Engineer: This site on the pilus assembly protein PilZ mixes hydrophobic side chains with charged ones and polar backbone. How does a nanobody cover the greasy parts without leaving the polar groups short of partners?

The target is: MIDNKRRHPRLKHRAKIRMTVPASAVAVVVDMRDFSETGLFLLCANELIPPIGAVVEVQTTEFDDAPIQTAIVVRVEPDVGFGLEFAAR

The starting nanobody is: QVQLQESGGGLVQPGGSLRLSCAASGFTFSRAVLSWVRQAPGEGREWVSRIFIALGMIYYADSVKGRFTIARDNVKNTLYLLMDSLKSDDTAVYYCARVKPGGDDDDEYAYWGQGTQVTVSS

Predicted complex (target, then binder):
């Protein structure tokens, strides 16, 4: 029968994430592919992908005062981007 | 072990305000993805608001934008829904729900609270 459930917001417009690599002072704005409680996946060119194990900071650019989260690069998908896990609780 | 407990519902006149609370335990609240979802009598569930706490991203259904505000307190592990300019259409049981880890826009909720009744009537 007809499903009366309301859908969640779709991420049709991908969130723009500021990714900062503190060790190199590099800062870029990239599109987020997906997000979860444990981390996120960022879309970017191969030359911008940090090595696995690198520590980065991420922050949404959607508003001022957004929290900055420390994360660690845990996987790389060449030509697509890289996955992050948020640092310790 | 995940627990979500809503409170703060009640009877209010049109144009009134309420603040709902959702006390949470059994997971890392500061990184959770949580939603408010409501169900009116005889209706299916309607998503109201979502927060991605780690990055502070907040989304609202069009029907509540400008009237409802989602907020959280990471010290108290509590999610809030501040409801202003309430209308009879807002009458429903309101649930706090945790989105499945690793989910996207079409995710099913893994955990639900028991709900709190909001009734807007003159």
């Amino acid at each position: 029968m007809i499903d009366n459930k309301r859908r969640h917001p779709r991420l049709k417009h991908r969130a723009k994430i500021r990714m900062t690599v503190p060790a190199s002072a590099v800062a870029v704005v990239v599109d987020m592919r997906d997000f979860s409680e444990t981390g996120l996946f960022l879309l970017c060119a191969n030359e911008l992908i940090p090595p696995i194990g690198a520590v980065v900071e991420v922050q949404t650019t959607e508003f001022d005062d957004a929290p900055i989260q420390t994360a660690i690069v845990v996987r790389v998908e060449p030509d697509v981007g890289f996955g992050l896990e948020f640092a310790a609780r | 072990q995940v627990q979500l407990q809503e409170s703060g519902g009640g009877l209010v006149q049109p144009g009134g305000s309420l603040r709902l609370s959702c006390a949470a335990s059994g997971f890392t609240f500061s990184r959770a993805v949580l939603s408010w979802v409501r169900q009116a009598p005889g209706e299916g569930r309607e998503w109201v608001s979502r927060i991605f706490i780690a990055l502070g991203m907040i989304y609202y259904a069009d029907s509540v934008k400008g009237r409802f505000t989602i907020a959280r307190d990471n010290v108290k592990n509590t999610l809030y829904l501040l409801m202003d300019s309430l209308k009879s259409d807002d009458t429903a049981v309101y649930y706090c729900a945790r989105v499945k880890p690793g989910g996207d826009d079409d995710d099913e909720y893994a955990y639900w609270g028991q709900g709190t009744q909001v009734t807007v009537s003159s």

Analyst: All structures and outcomes here come from computation, not experiment. At the start, binder V33 and F52 rest on target F35, binder R31 and A54 meet target F86, and binder R98 forms a salt bridge with target E37. Numbering runs sequentially along each chain, not by an antibody scheme. Each design is built from and compared with the best so far, the reference.

Engineer: What does G56I do? In CDR2, the glycine only grazes target F63 and P67.

Analyst: It ranks worse, and no reliable pose emerges. The loop may lack room for a branched side chain, or need glycine's backbone freedom.

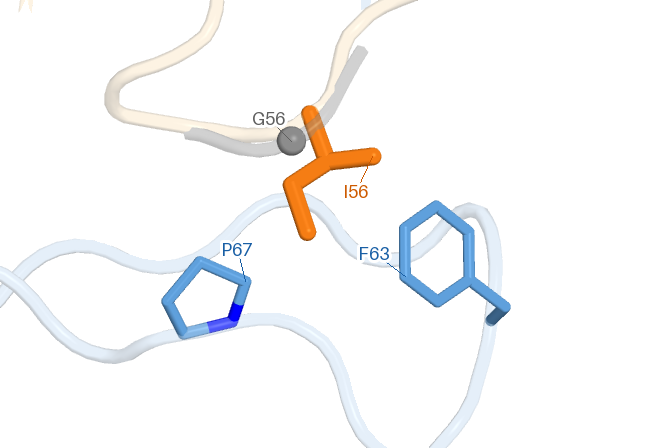
G56I beside target F63 and P67, with the old side chain gray, the new one orange and target residues blue. These views use one predicted model apiece and draw its polar contacts as dashes; the description keeps to bonds found in a majority of the models.

Engineer: And A54F+L55V? A54 touches target Q69 and F86, with a backbone hydrogen bond to Q69, while L55 brushes a patch including target V58 and T60.

Analyst: The ranking hardly moves, so the reference stays. In a shifted pose, F54 meets target F35, V58, Q69 and F86, while V55 meets M32 and F35 and makes a backbone hydrogen bond to T60. Binder M57 loses target T60. The rearrangement seems to trade one fit for a comparable one.

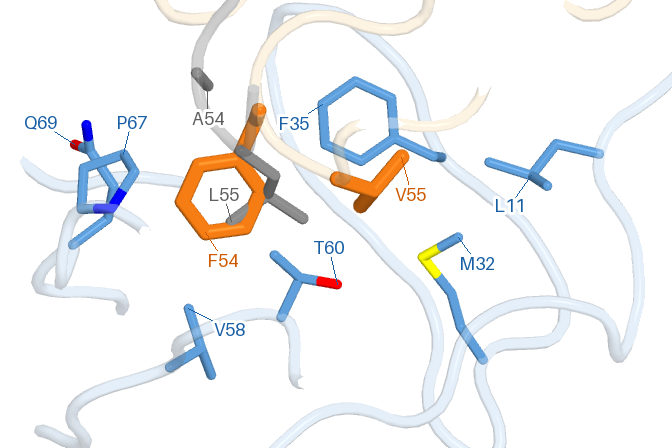
A54F+L55V among target residues including M32, F35, V58, T60 and Q69.

Engineer: What about G56D, putting a charge where glycine skims target F63 and P67?

Analyst: That is predicted to weaken binding, and the pose is uncertain. Since both greasy and acidic replacements lose ground, glycine's size or flexibility probably matters.

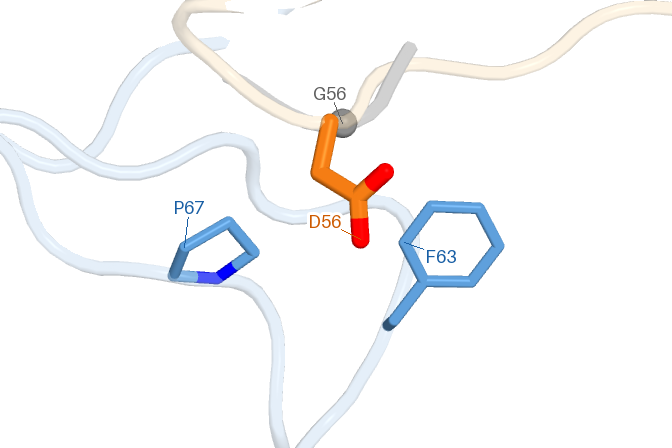
G56D near target F63 and P67.

Engineer: F52 in CDR2 lies against target F35. How does F52M fare?

Analyst: It ranks better and becomes the reference. M52 keeps the F35 contact, and binder V33 gains one with target E37. A flexible methionine may settle against the target's ring more easily than a rigid phenylalanine does.

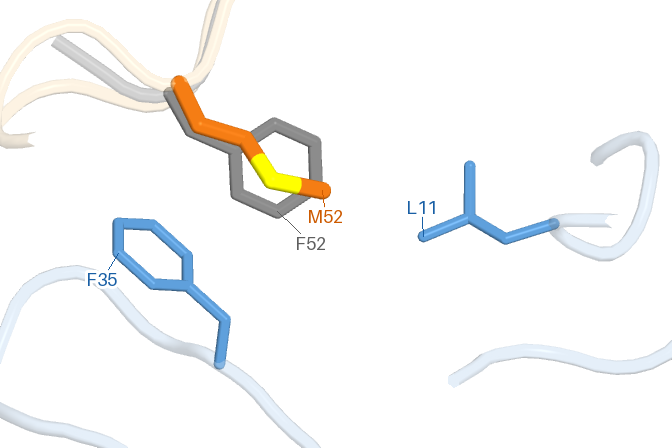
F52M with target L11 and F35.

Engineer: In CDR3, D105 now touches target R6, and Y109 leans on and hydrogen-bonds to target H8. What happens with D105R+Y109K?

Analyst: The design ranks worse. R105 only brushes target R10, and K109 has no lasting partner. Losing the tyrosine's contacts could be responsible, as could adding positive charge near a basic stretch of target, but the pair cannot separate these.

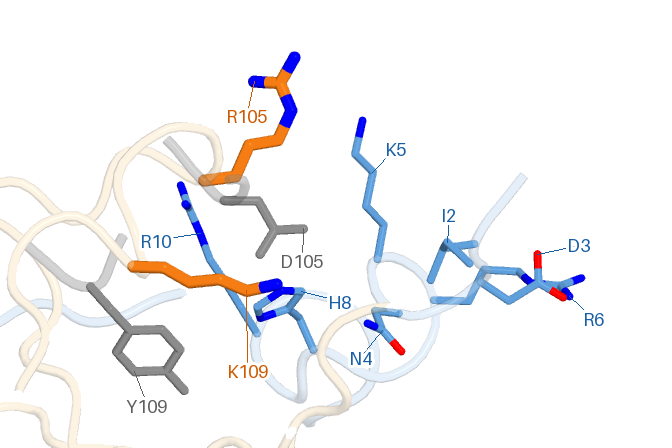
D105R+Y109K by the target's N-terminal stretch, including R6, H8 and R10.

Engineer: G102 in CDR3 has no stable contact with the target. What does G102A change?

Analyst: Predicted binding is much the same, and glycine stays. A102 finds no steady partner either, so its methyl group apparently adds little in this pose.

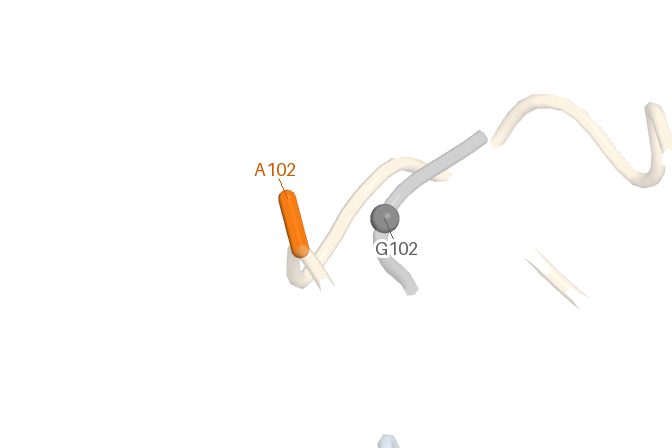
G102A, with no target residue close enough to draw.

Engineer: And R31T in CDR1? The arginine rests on target F86 and hydrogen-bonds to the backbone of A87.

Analyst: Binding is predicted to weaken. T31 still touches F86 but lacks the bond to A87. The pose shifts, and hydrogen bonds from binder A54 to target Q69 and binder Y109 to target H8 disappear. Arginine's long reach may anchor this edge of the interface.

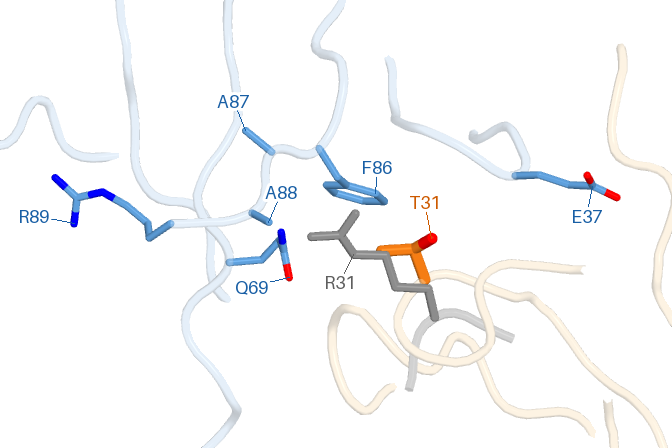
R31T with target residues including Q69, F86 and A87.

Engineer: What about D105Y, replacing the aspartate that touches target R6?

Analyst: It ranks about level and is not kept. Y105 makes no persistent contact, which suggests that the R6 contact is worth little.

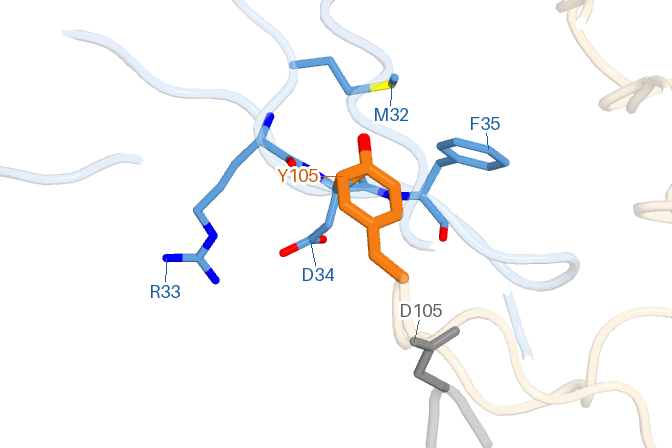
D105Y near target M32 through F35, with the old binder laid onto the new pose.

Engineer: Consider A32K+D105T. A32 in CDR1 just reaches target E37, and D105 lies against target R6.

Analyst: This ranks far worse, with no dependable pose. A lysine near a glutamate might look attractive, but a salt bridge needs room and suitable geometry. The tolerance of position 105 for tyrosine casts suspicion on A32K, although neither replacement is isolated.

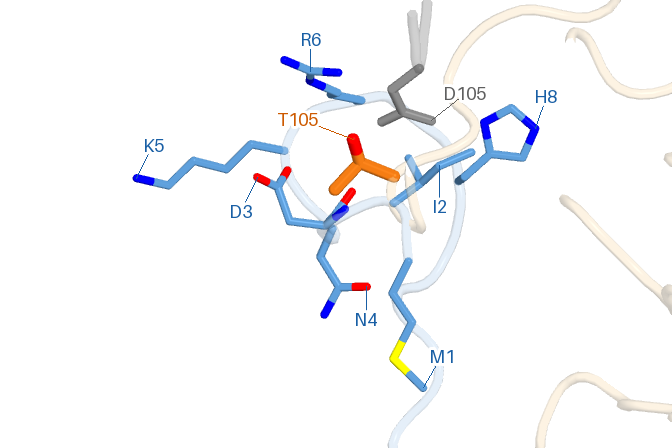
D105T near target M1 through R6 and H8, with the variant laid onto the earlier design's pose.

Engineer: How does D105P do, at that same contact with target R6?

Analyst: It roughly ties with the reference, which stays. P105 touches target F35 and makes a backbone hydrogen bond to H8, while binder D104 gains a salt bridge with target R10. These added contacts don't explain the unchanged ranking.

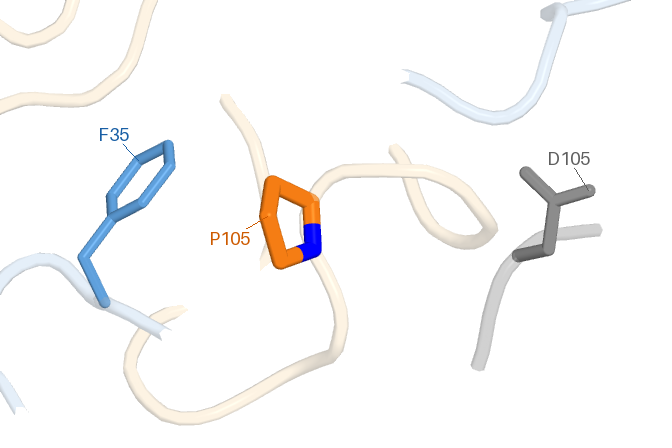
D105P by target F35, with the old binder laid onto the new pose.

Engineer: In the reference, L55 sits against target F35, V58 and Q69. What does L55I do?

Analyst: It is predicted to weaken binding. I55 touches target M32 and F35, giving up V58 and Q69. Binder M57 trades target M32 for E62, and binder Y109 loses target H8. The isomers are similarly greasy, so branching next to the backbone is the likely difficulty.

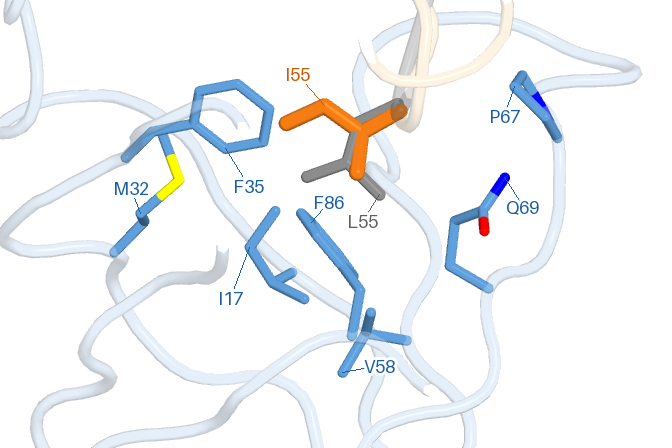
L55I among target residues including M32, F35, V58 and Q69.

Engineer: And A54T? The alanine touches target Q69 and F86 and has that backbone hydrogen bond to Q69.

Analyst: This design ranks better, so the reference now carries F52M+A54T. T54 keeps both neighbours, though the hydrogen bond goes, as do the contacts of binder L55 with target Q69 and binder Y109 with target H8. A small, partly polar side chain may suit a spot between an amide and a ring, but the contacts alone don't account for the gain.

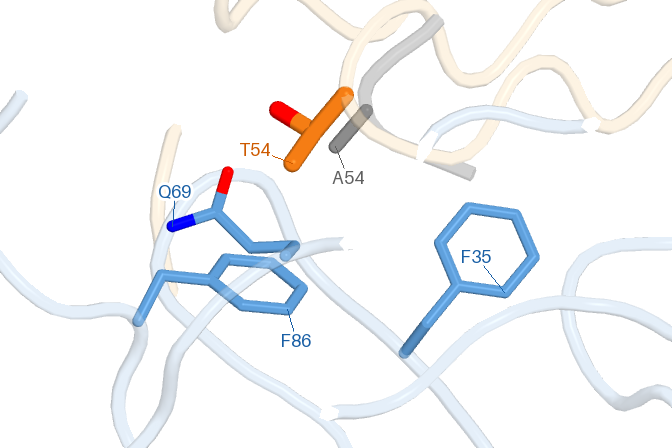
A54T with target F35, Q69 and F86.

Engineer: L55 now rests on target F86. What comes of L55V alone?

Analyst: Predicted binding weakens sharply, and the pose cannot be placed with confidence. Valine is shorter than leucine and branches early, like isoleucine. It is tolerated alongside A54F, perhaps because the large ring and shifted pose compensate.

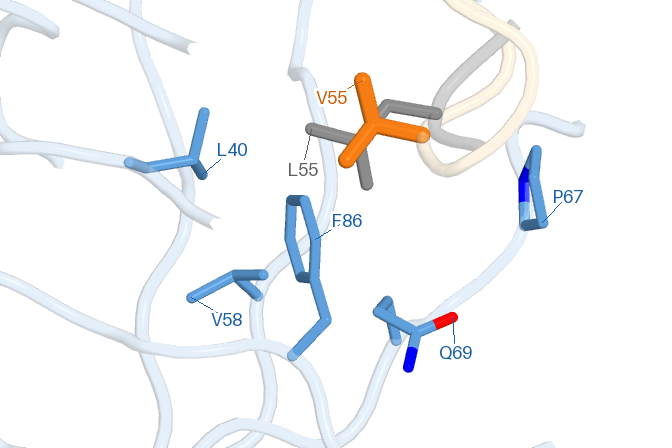
L55V with target L40, V58, P67, Q69 and F86.

Engineer: What about A32Q, where alanine lightly touches target E37?

Analyst: It ranks far worse and yields no trustworthy pose. Both designs with a longer residue here fare badly, suggesting that position 32 has little room.

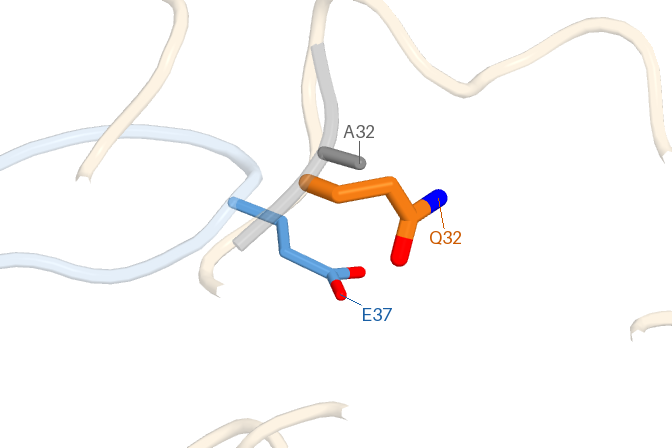
A32Q next to target E37.

Engineer: M52 now contacts target F35 and F86. How does M52F fare with T54 in place?

Analyst: Restoring the ring is predicted to weaken binding. F52 touches F35 but not F86, and binder Y59 loses target F35, although binder Y109 regains target H8. Methionine comes out ahead in both backgrounds, plausibly because it adapts to the aromatic surface.

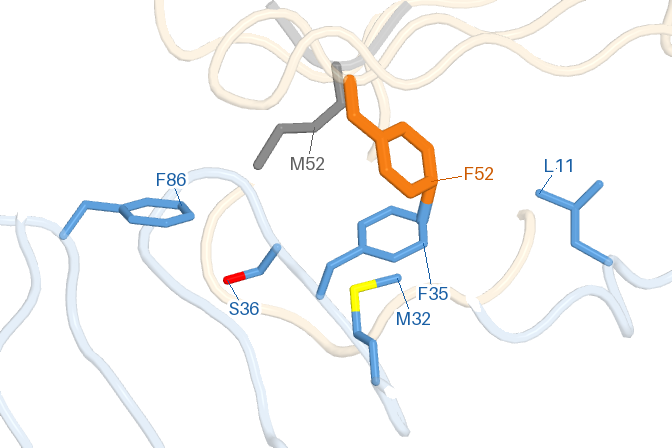
M52F with target L11, M32, F35, S36 and F86.

Engineer: And D105G? In this reference the aspartate has no steady partner.

Analyst: There is no appreciable change, so D105 stays. Glycine also makes no lasting contact, consistent with this side chain contributing little.

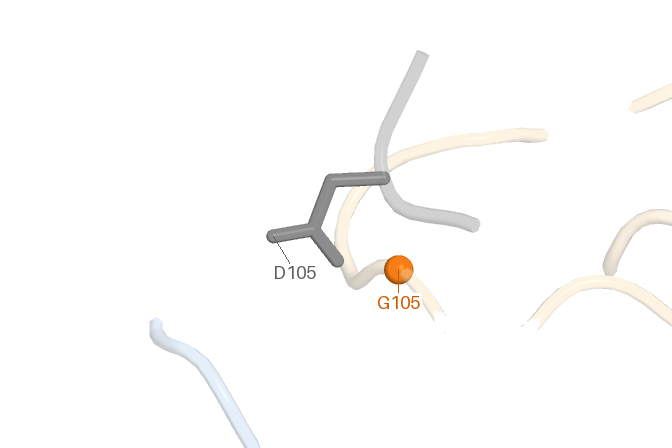
D105G, with the old binder laid onto the new pose and no target residue near enough to draw.

Engineer: What does P101R+G102A do in CDR3? P101 lies against target E37, and G102 grazes target S36.

Analyst: The pair is predicted to strengthen binding and joins the reference. The pose shifts, and R101 only skims target D34 and F35, while A102 nestles against F35 with a backbone-to-backbone hydrogen bond. Binder R50 takes up contact with target F35 as binder Y59 loses it, and binder D104 forms a salt bridge with target R14. Binder V33 gains target S36 but loses a backbone hydrogen bond to E37. Removing proline may free the loop to pair with the target's strand. Still, G102A alone is neutral in an earlier reference and P101R never appears alone, so neither earns sole credit.

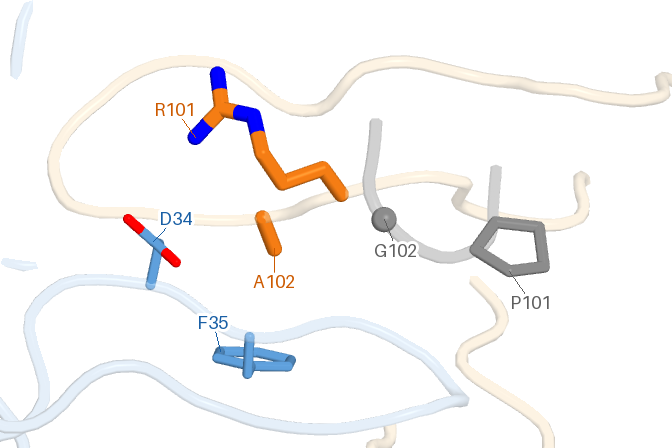
P101R+G102A by target D34 and F35, with the old binder laid onto the new pose.

Engineer: And G103S? That glycine brushes target L11, R33 and D34.

Analyst: It ranks about the same and is not adopted. Serine makes the same faint contacts, so its hydroxyl seems to find nothing useful.

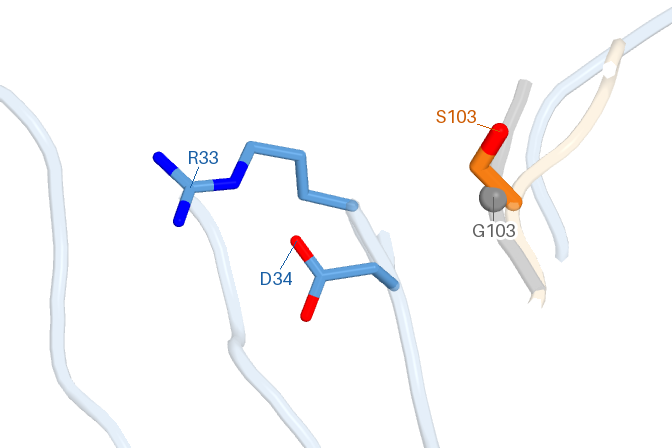
G103S near target R33 and D34.

Engineer: Which design is best overall?

Analyst: The one carrying F52M+A54T+P101R+G102A. It ranks far better than the start, and its interface is predicted with moderate confidence.

Its sequence is: QVQLQESGGGLVQPGGSLRLSCAASGFTFSRAVLSWVRQAPGEGREWVSRIMITLGMIYYADSVKGRFTIARDNVKNTLYLLMDSLKSDDTAVYYCARVKRAGDDDDEYAYWGQGTQVTVSS

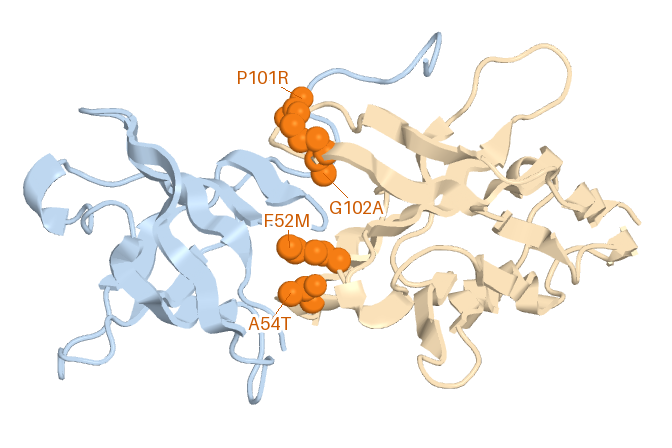
The whole final complex, with the target pale blue, the binder pale orange and side chains that differ from the start as orange spheres.

Engineer: So what does this target want from a binder?

Analyst: The predictions favor a well-fitted cover over target F35 and F86. In CDR2, that means flexible methionine at 52, threonine at 54, leucine at 55 and glycine at 56. In CDR3, they favor R101 and A102 together, with the backbone of A102 bonded to that of target F35. Polar links surround this core: binder R31 to the backbone of target A87, binder R98 to target E37 and binder D104 to target R14, though no replacement tests those salt bridges directly.

The predictions argue against long side chains at binder position 32, isoleucine or aspartate at 56, phenylalanine at 52, shortening R31 to threonine, and early-branching replacements made alone at 55. The added positive charges of D105R+Y109K are also disfavored. Position 105 accepts tyrosine, proline or glycine without benefit, and the proline shows that extra modelled contacts need not mean stronger predicted binding.